User: What chemical problem does this site pose? The target is the exodeoxyribonuclease 7 small subunit from Desulfonauticus, and the binder is a nanobody.

Target sequence: MGGRKKVSFDQNLKDLENIVEKLNQEDLPLEEGVQLFKQGMEILEKCKEQLNKAKDEVKIYLENTKNNNKDEN

Starting nanobody: QVQLVESGGRLVQTGGSLRLSCAASGDIYSIYETGWFRQAPGKEREFVAAIKRINDDTYYADSVAGRFTISRDNAKNTVALQMNSLKPEDTAIYYCAAGELARDEDDYAYWGQGTQVTVSS

Structure prediction before any mutation:
Amino acid sequence: MGGRKKVSFDQNLKDLENIVEKLNQEDLPLEEGVQLFKQGMEILEKCKEQLNKAKDEVKIYLENTKNNNKDEN
Amino acid sequence: QVQLVESGGRLVQTGGSLRLSCAASGDIYSIYETGWFRQAPGKEREFVAAIKRINDDTYYADSVAGRFTISRDNAKNTVALQMNSLKPEDTAIYYCAAGELARDEDDYAYWGQGTQVTVSS
């Protein structure tokens, strides 16, 4: 299926910040609050996955840089 | 559970405009994102536009960017798709869809029945 682009880390972080803002509202209905909390937890998990993938990419780059420096000796 | 009902599809001429509407009922707070998809005969269903409930951020397929506008009315629990500068290639069944959380593509759990849009030469 032709689909929507994957959601970026920055966009997920923005969505999480908006959810936290709404959760702080005084007259938030309980049912809405439960759904917002669930949504926030799921987005947070997605953010953690994206960050782990970025860390893996940096790790690969650093290993290549270390190997190149060793070869130059 | 969430129910979605589309309306507004009809025949229009090339260059014309049309507004589709999608009404949501049921567990409306579980909706995180509402979007429009379309399917032309013999083609796969494709993404058109989406809007997030939390902040009204919008997303558009490249093929419709600048011509279509998605909007949301919290008071009526409706999402609208304003379609301008219509072309024959916009002819399709348009589906309203809703998802419960921010996800990658294909994670819309609720779908309407579809509304036919036909753009004539």
């Amino acid at each position: 299926m032709g689909g929507r682009k994957k959601v970026s880390f920055d966009q997920n972080l923005k969505d999480l910040e908006n959810i936290v803002e709404k959760l702080n509202q005084e007259d938030l209905p309980l049912e809405e609050g439960v759904q917002l909390f669930k949504q926030g937890m799921e987005i947070l998990e997605k953010c953690k996955e994206q960050l782990n993938k970025a860390k893996d990419e940096v790790k690969i780059y650093l290993e290549n840089t270390k190997n190149n420096n060793k070869d130059e000796n | 559970q969430v129910q979605l009902v589309e309306s507004g599809g009809r025949l229009v001429q090339t260059g014309g405009s049309l507004r589709l509407s999608c009404a949501a009922s049921g567990d409306i707070y579980s909706i995180y994102e509402t979007g429009w998809f379309r399917q032309a005969p013999g083609k796969e269903r494709e993404f058109v536009a989406a809007i997030k409930r939390i902040n009204d951020d919008t997303y558009y397929a490249d093929s419709v960017a600048g011509r279509f506008t998605i909007s949301r009315d919290n008071a009526k629990n409706t999402v609208a798709l304003q379609m301008n500068s219509l072309k024959p290639e916009d002819t399709a069944i348009y589906y309203c869809a809703a998802g419960e959380l921010a996800r990658d593509e294909d994670d819309y759990a609720y779908w309407g029945q579809g509304t036919q849009v036909t753009v004539s030469s």

Reply: The site mixes acidic, basic and amide side chains with a few hydrophobic ones, spread over helices and a basic N-terminal loop. A binder must cover the nonpolar patches while compensating any polar group it takes away from water. Numbering is sequential along each chain, without an antibody scheme. All structures and binding effects here are computed, not measured.

User: What does the first trial do, with Asp27Lys, Ile54Tyr and Asp104Val in the nanobody?

Reply: It is predicted to impair binding. Originally, CDR1's Asp27 lies near the target's like-charged Glu31, CDR2's Ile54 packs against Asn18, Ile19 and Lys22, and CDR3's Asp104 grazes the surface. Reversing a repulsive charge looks sensible, but the variant has no reliable pose, and no single mutation can be blamed.

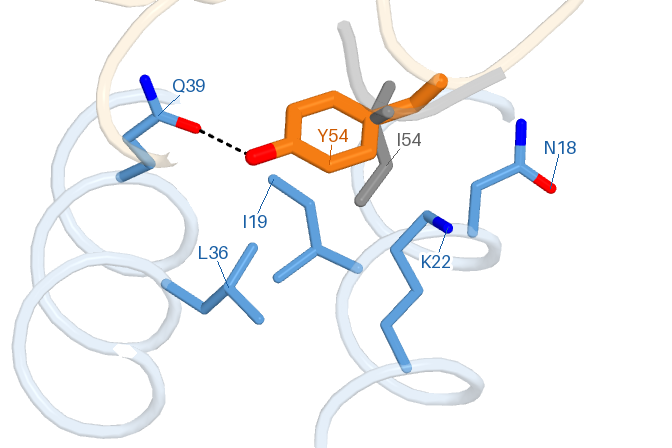
Ile54Tyr near target Asn18, Ile19 and Lys22, with the old side chain gray, the new one orange and target residues blue. Here and below, any dashes link polar atoms that lie close in one sampled model; some don't hold up in repeat predictions, and the text doesn't count them.

User: What about Tyr32Arg, in CDR1?

Reply: A predicted loss. Tyr32 hydrogen-bonds to the target's Asp15 and rests on Gln39 and Ile43. Arginine could in principle pair with Asp15, but no dependable pose emerges, suggesting that the ring's packing matters more.

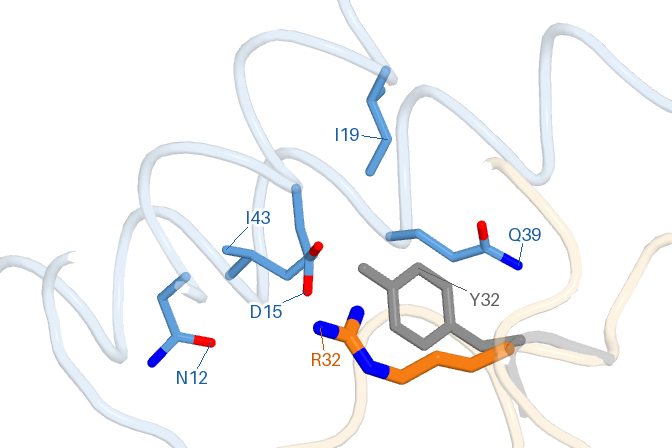
Tyr32Arg laid onto the earlier pose, near target Asp15, Gln39 and Ile43.

User: And Tyr59Arg, in CDR2?

Reply: Predicted binding is about unchanged, so the starting design remains the running best. Tyr59 leans on the target's Arg4, whereas the arginine finds no lasting partner. That packing appears dispensable.

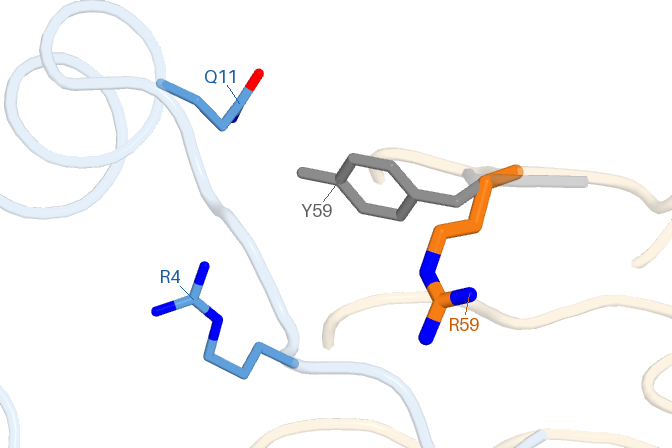
Tyr59Arg beside target Arg4 and Gln11.

User: How do Tyr29Phe, Tyr32Trp and Asn55Lys fare together?

Reply: They are predicted to impair binding. CDR1's Tyr29 lies against the target's Glu31, Glu32 and Gln35, while Tyr32 and CDR2's Asn55 hydrogen-bond to Asp15. The trial removes both hydroxyls, enlarges a ring and adds a charge, and the uncertain pose leaves their effects unresolved.

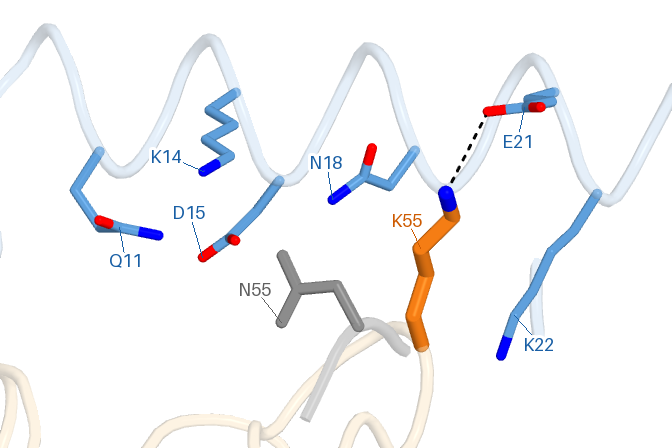
Asn55Lys near target Lys14, Asp15 and Asn18.

User: What does Tyr29Arg do alone?

Reply: It gives a predicted loss. The target's Glu31 and Glu32 might seem to invite a positive charge, yet the variant cannot be placed reliably. Tyrosine's flat face probably offers packing that a flexible arginine lacks.

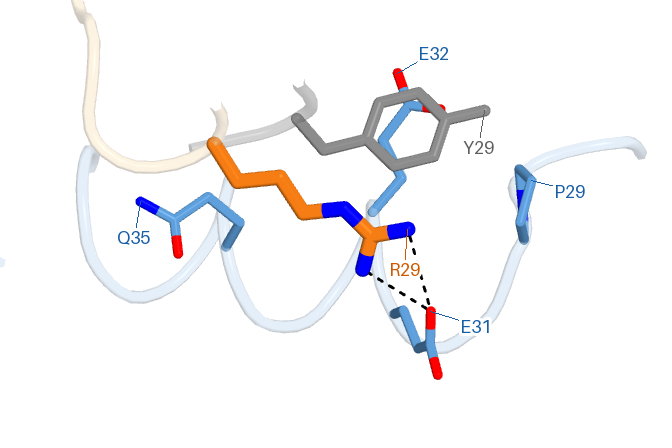
Tyr29Arg beside target Glu31, Glu32 and Gln35.

User: What happens with Asp27Leu, Tyr32Lys and Ile54Val?

Reply: Binding is predicted to suffer. The charge near the target's Glu31 goes, but so do the ring on Gln39 and Ile43 and some of the bulk against Ile19. Lost packing is a plausible cause, though there is no trustworthy pose to show it.

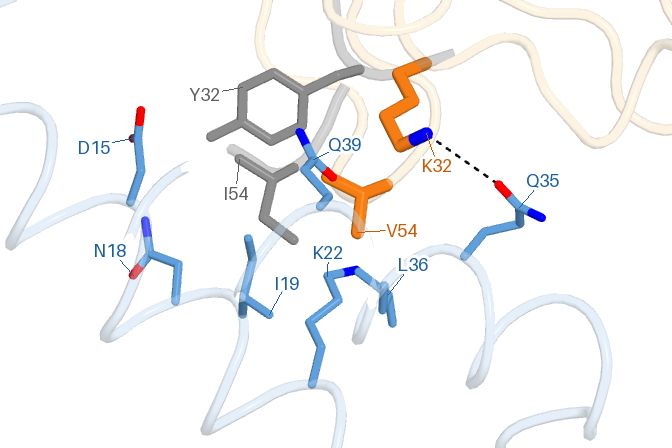
Ile54Val and Tyr32Lys near target Asp15, Ile19 and Gln39.

User: And Lys52Gln with Arg103Ile and Asp104Tyr?

Reply: The result is a predicted loss, with the pose unresolved. CDR2's Lys52 forms a salt bridge with the target's Asp15, which neutral glutamine cannot reproduce. The two CDR3 residues originally only skim the target, so the bridge is a natural suspect, although their hydrophobic replacements could also contribute.

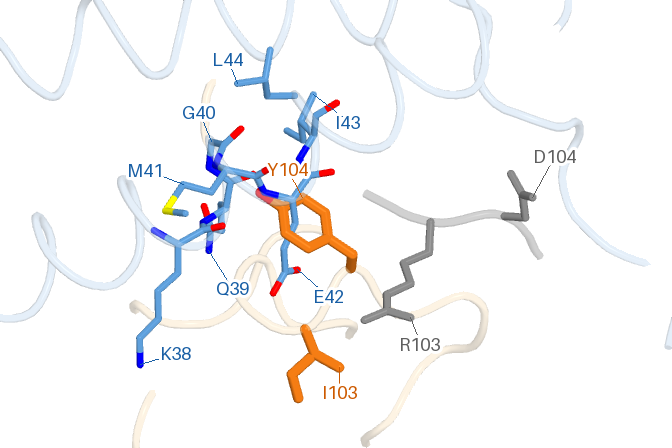
Asp104Tyr and Arg103Ile laid onto the earlier pose, near target Gln39, Glu42 and Ile43.

User: How does Tyr29Asp compare?

Reply: It is predicted to impair binding and yields no firm pose. Aspartate would bring negative charge toward the target's Glu31 and Glu32. Since arginine also fares worse, the missing tyrosine is a likelier common cause than charge.

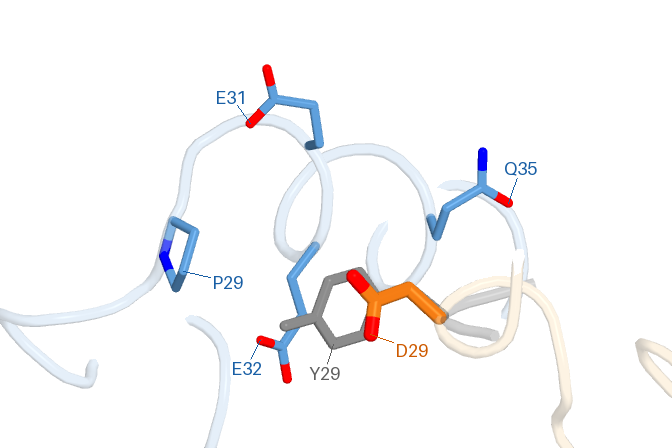
Tyr29Asp beside target Glu31, Glu32 and Gln35.

User: What about Tyr32Phe, Arg103Gly and Glu105Asn?

Reply: They are predicted to improve binding, and this becomes the running best. Phe32 gives up the hydrogen bond to the target's Asp15 but packs against Asp15, Ile19, Gln39 and Ile43, a partly hydrophobic patch that plausibly suits a plain ring. In CDR3, Gly103 hardly reaches the target, while Asn105 settles against Val7. Elsewhere, the nanobody's Tyr59 gains packing and a hydrogen bond with Gln11, and Asn55 loses its bond to Asp15. The credit belongs to the set.

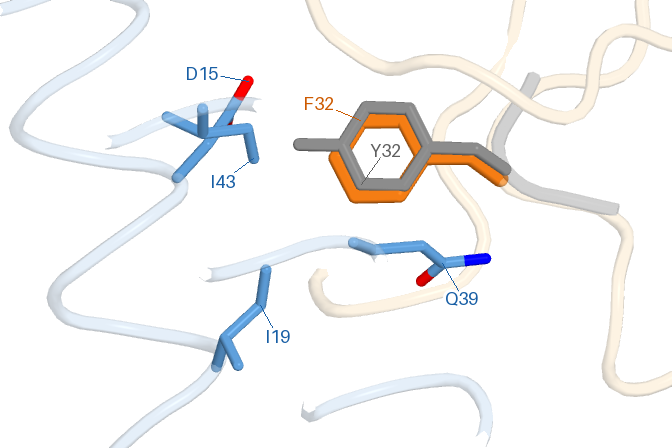
Tyr32Phe among target Asp15, Ile19, Gln39 and Ile43.

User: What does Glu100Leu, in CDR3, do to that design?

Reply: It leaves predicted binding much the same and is not kept. Both side chains merely brush the target's Gln39 and Glu42, so leucine probably has little to bury. The nanobody's Tyr59 stops packing on Gln11, without evident cost.

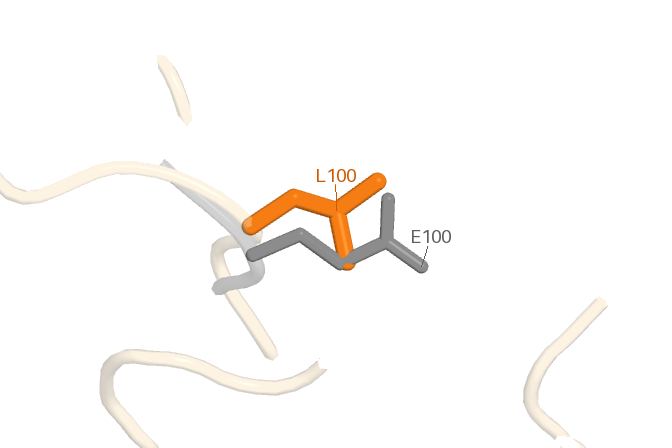
Glu100Leu, with no target residue close enough to be drawn.

User: And Phe32Ser, Arg53Lys and Asp57Glu?

Reply: A large predicted loss, with no reliable pose. Serine removes the ring from the target's Ile19 and Ile43. In CDR2, Arg53 bridges to Glu32 and Asp57 to Lys14; their replacements keep the charges but alter reach and geometry. Any of these changes could matter.

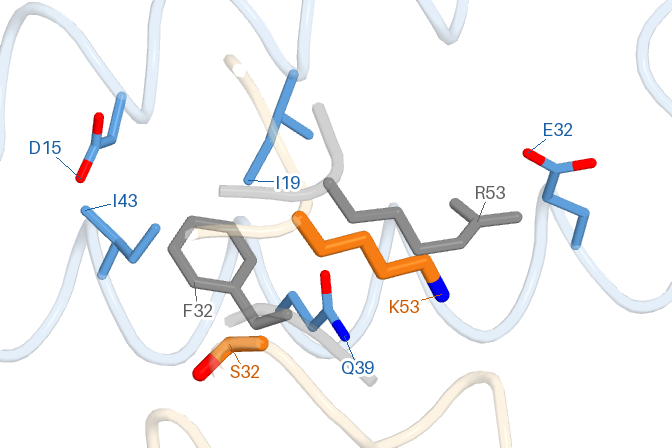
Phe32Ser and Arg53Lys near target Ile19, Glu32 and Ile43.

User: What happens with Asn105Asp?

Reply: There is no clear predicted change, and Asn105 stays. Aspartate leaves the target's Val7 and only grazes Gly3, while the nanobody's Tyr59 loses its packing on Gln11. Neither contact seems decisive.

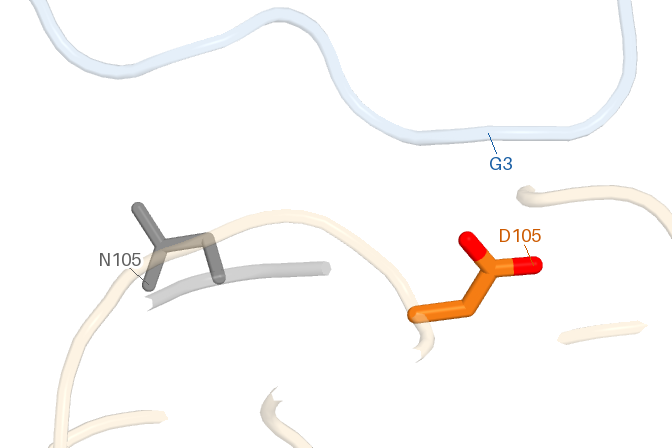
Asn105Asp near target Gly3, with the old binder laid onto the new pose.

User: How does Lys52Trp fare?

Reply: It is predicted to impair binding greatly. Lys52 packs and pairs with the target's Asp15, despite the like-charged Arg4 nearby. Tryptophan is bulky and neutral, and the variant has no dependable pose. With the earlier glutamine trial, this suggests that the salt bridge matters.

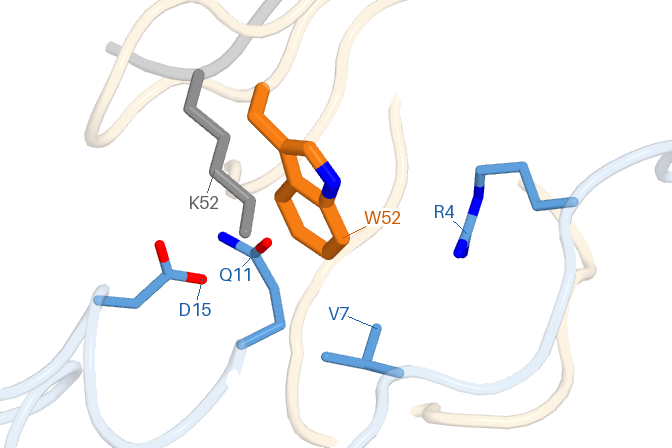
Lys52Trp near target Arg4, Gln11 and Asp15.

User: What about Tyr29Leu?

Reply: It brings a predicted loss and an uncertain pose. Leucine is hydrophobic but lacks the flat ring and hydroxyl, so nonpolar bulk alone seems insufficient against the target's Glu31, Glu32 and Gln35.

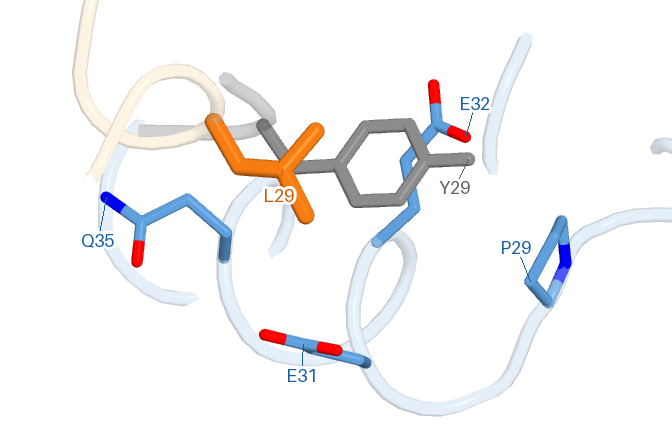
Tyr29Leu beside target Glu31, Glu32 and Gln35.

User: And Tyr29Phe, Ile54Asn and Gly103Asn together?

Reply: The predicted loss is large. The nanobody loses Tyr29's hydroxyl, turns polar where Ile54 meets the target's Asn18 and Ile19, and gives up a flexible CDR3 glycine. Without a reliable pose, these effects cannot be separated.

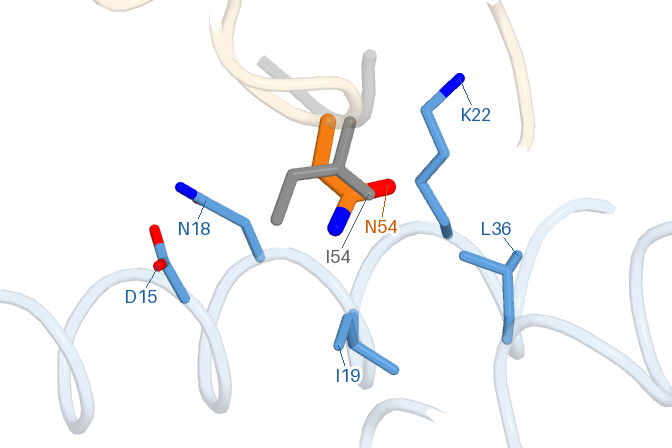
Ile54Asn laid onto the earlier pose, near target Asn18, Ile19 and Lys22.

User: What do Ser30His, Tyr59Ser and Leu101Ser do?

Reply: They give a predicted gain and form the new running best. In CDR1, His30 keeps the backbone hydrogen bond to the target's Gln39 and adds packing and a hydrogen bond with Gln35, whose amide suits a polar ring. Ser59 trades tyrosine's contacts with Arg4 and Gln11 for a hydrogen bond to Arg4. CDR3's Ser101 largely lets go of Glu42.

Other nanobody residues adjust: Ala102 packs on Gln39, Asn105 bonds to the backbone of Lys5, and Asn55 bonds to Asn18 as Ile54 leaves it. Better polar pairing may explain the gain, but no mutation is isolated.

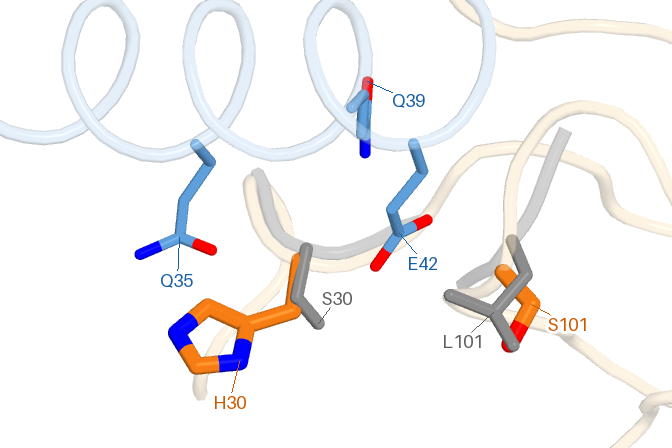
Ser30His and Leu101Ser near target Gln35, Gln39 and Glu42.

User: How about Tyr29Phe, Phe32His and Tyr108Leu?

Reply: Together they are predicted to impair binding severely, leaving no credible pose. Beyond removing Tyr29's hydroxyl, they put a more polar ring by the target's Ile43 and eliminate the hydrogen bond from CDR3's Tyr108 to Arg4. Their shares are unknown.

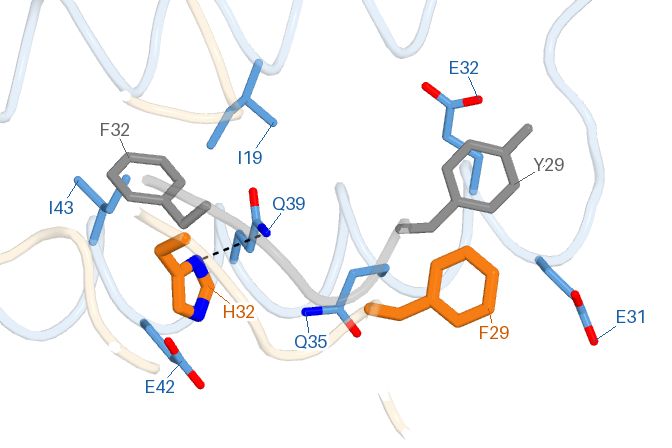
Tyr29Phe and Phe32His near target Glu31, Glu32, Gln35 and Ile43.

User: And Tyr29Pro, Ser101Tyr and Asp104Ile?

Reply: A large predicted loss, with the pose in doubt. Proline removes the ring from the target's Glu31, Glu32 and Gln35 and may distort CDR1. The other mutations add bulk where CDR3 only brushes Val7, Glu42 and Lys46, which could also interfere.

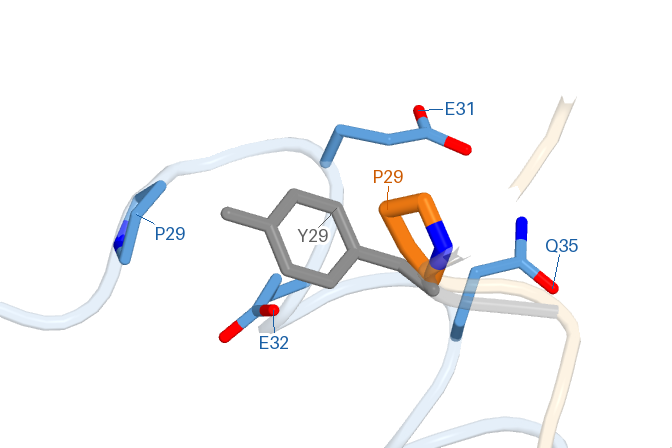
Tyr29Pro beside target Glu31, Glu32 and Gln35.

User: What does Asp104Ser do?

Reply: It is predicted to improve binding and is carried forward. Serine, like aspartate, makes only glancing contact with the target's Val7 and Lys46, so the contacts do not explain the gain. A small neutral residue may simply suit the loop.

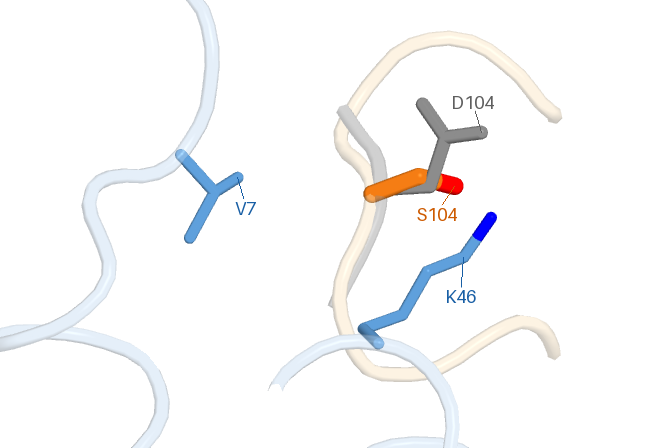
Asp104Ser near target Val7 and Lys46.

User: Which design is best overall?

Reply: That last one, carrying Ser30His, Tyr32Phe, Tyr59Ser, Leu101Ser, Arg103Gly, Asp104Ser and Glu105Asn. Its predicted binding is far better than the starting design's, though the modelled interface is only moderately certain.

Final nanobody: QVQLVESGGRLVQTGGSLRLSCAASGDIYHIFETGWFRQAPGKEREFVAAIKRINDDTSYADSVAGRFTISRDNAKNTVALQMNSLKPEDTAIYYCAAGESAGSNDDYAYWGQGTQVTVSS

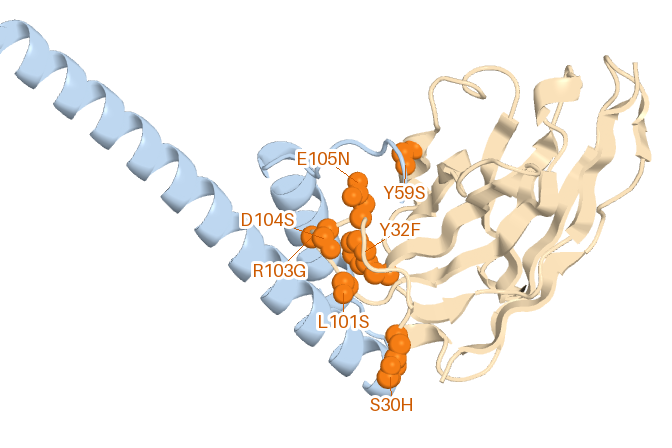
The final complex, with the target pale blue, the binder pale orange and side chains that differ from the start as orange spheres.

User: So what does this target want from a binder?

Reply: The predictions favor aromatic rings on its helices: the nanobody's Tyr29 against Glu31, Glu32 and Gln35, and Phe32 against Gln39 and Ile43. They also favor Lys52 paired with the target's Asp15. Single mutations support the importance of these positions.

Less directly, they favor hydrophobic Ile54 on the target's Ile19, His30 bonded to Gln35, and salt bridges from Arg53 to Glu32 and Asp57 to Lys14. The target's Arg4 is met by the nanobody's acidic Glu33, the ring of Phe47 and the hydroxyls of Ser59 and Tyr108. Small residues appear to suit nanobody positions 101 to 104, with Ala102 packing against Gln39 and Ile43.

The predictions argue against replacing the rings at 29 and 32 with charged side chains, even when an opposite charge lies nearby, and against trading Lys52 for neutral bulk. Extra hydrophobic bulk at CDR3's lightly touching positions shows no predicted benefit.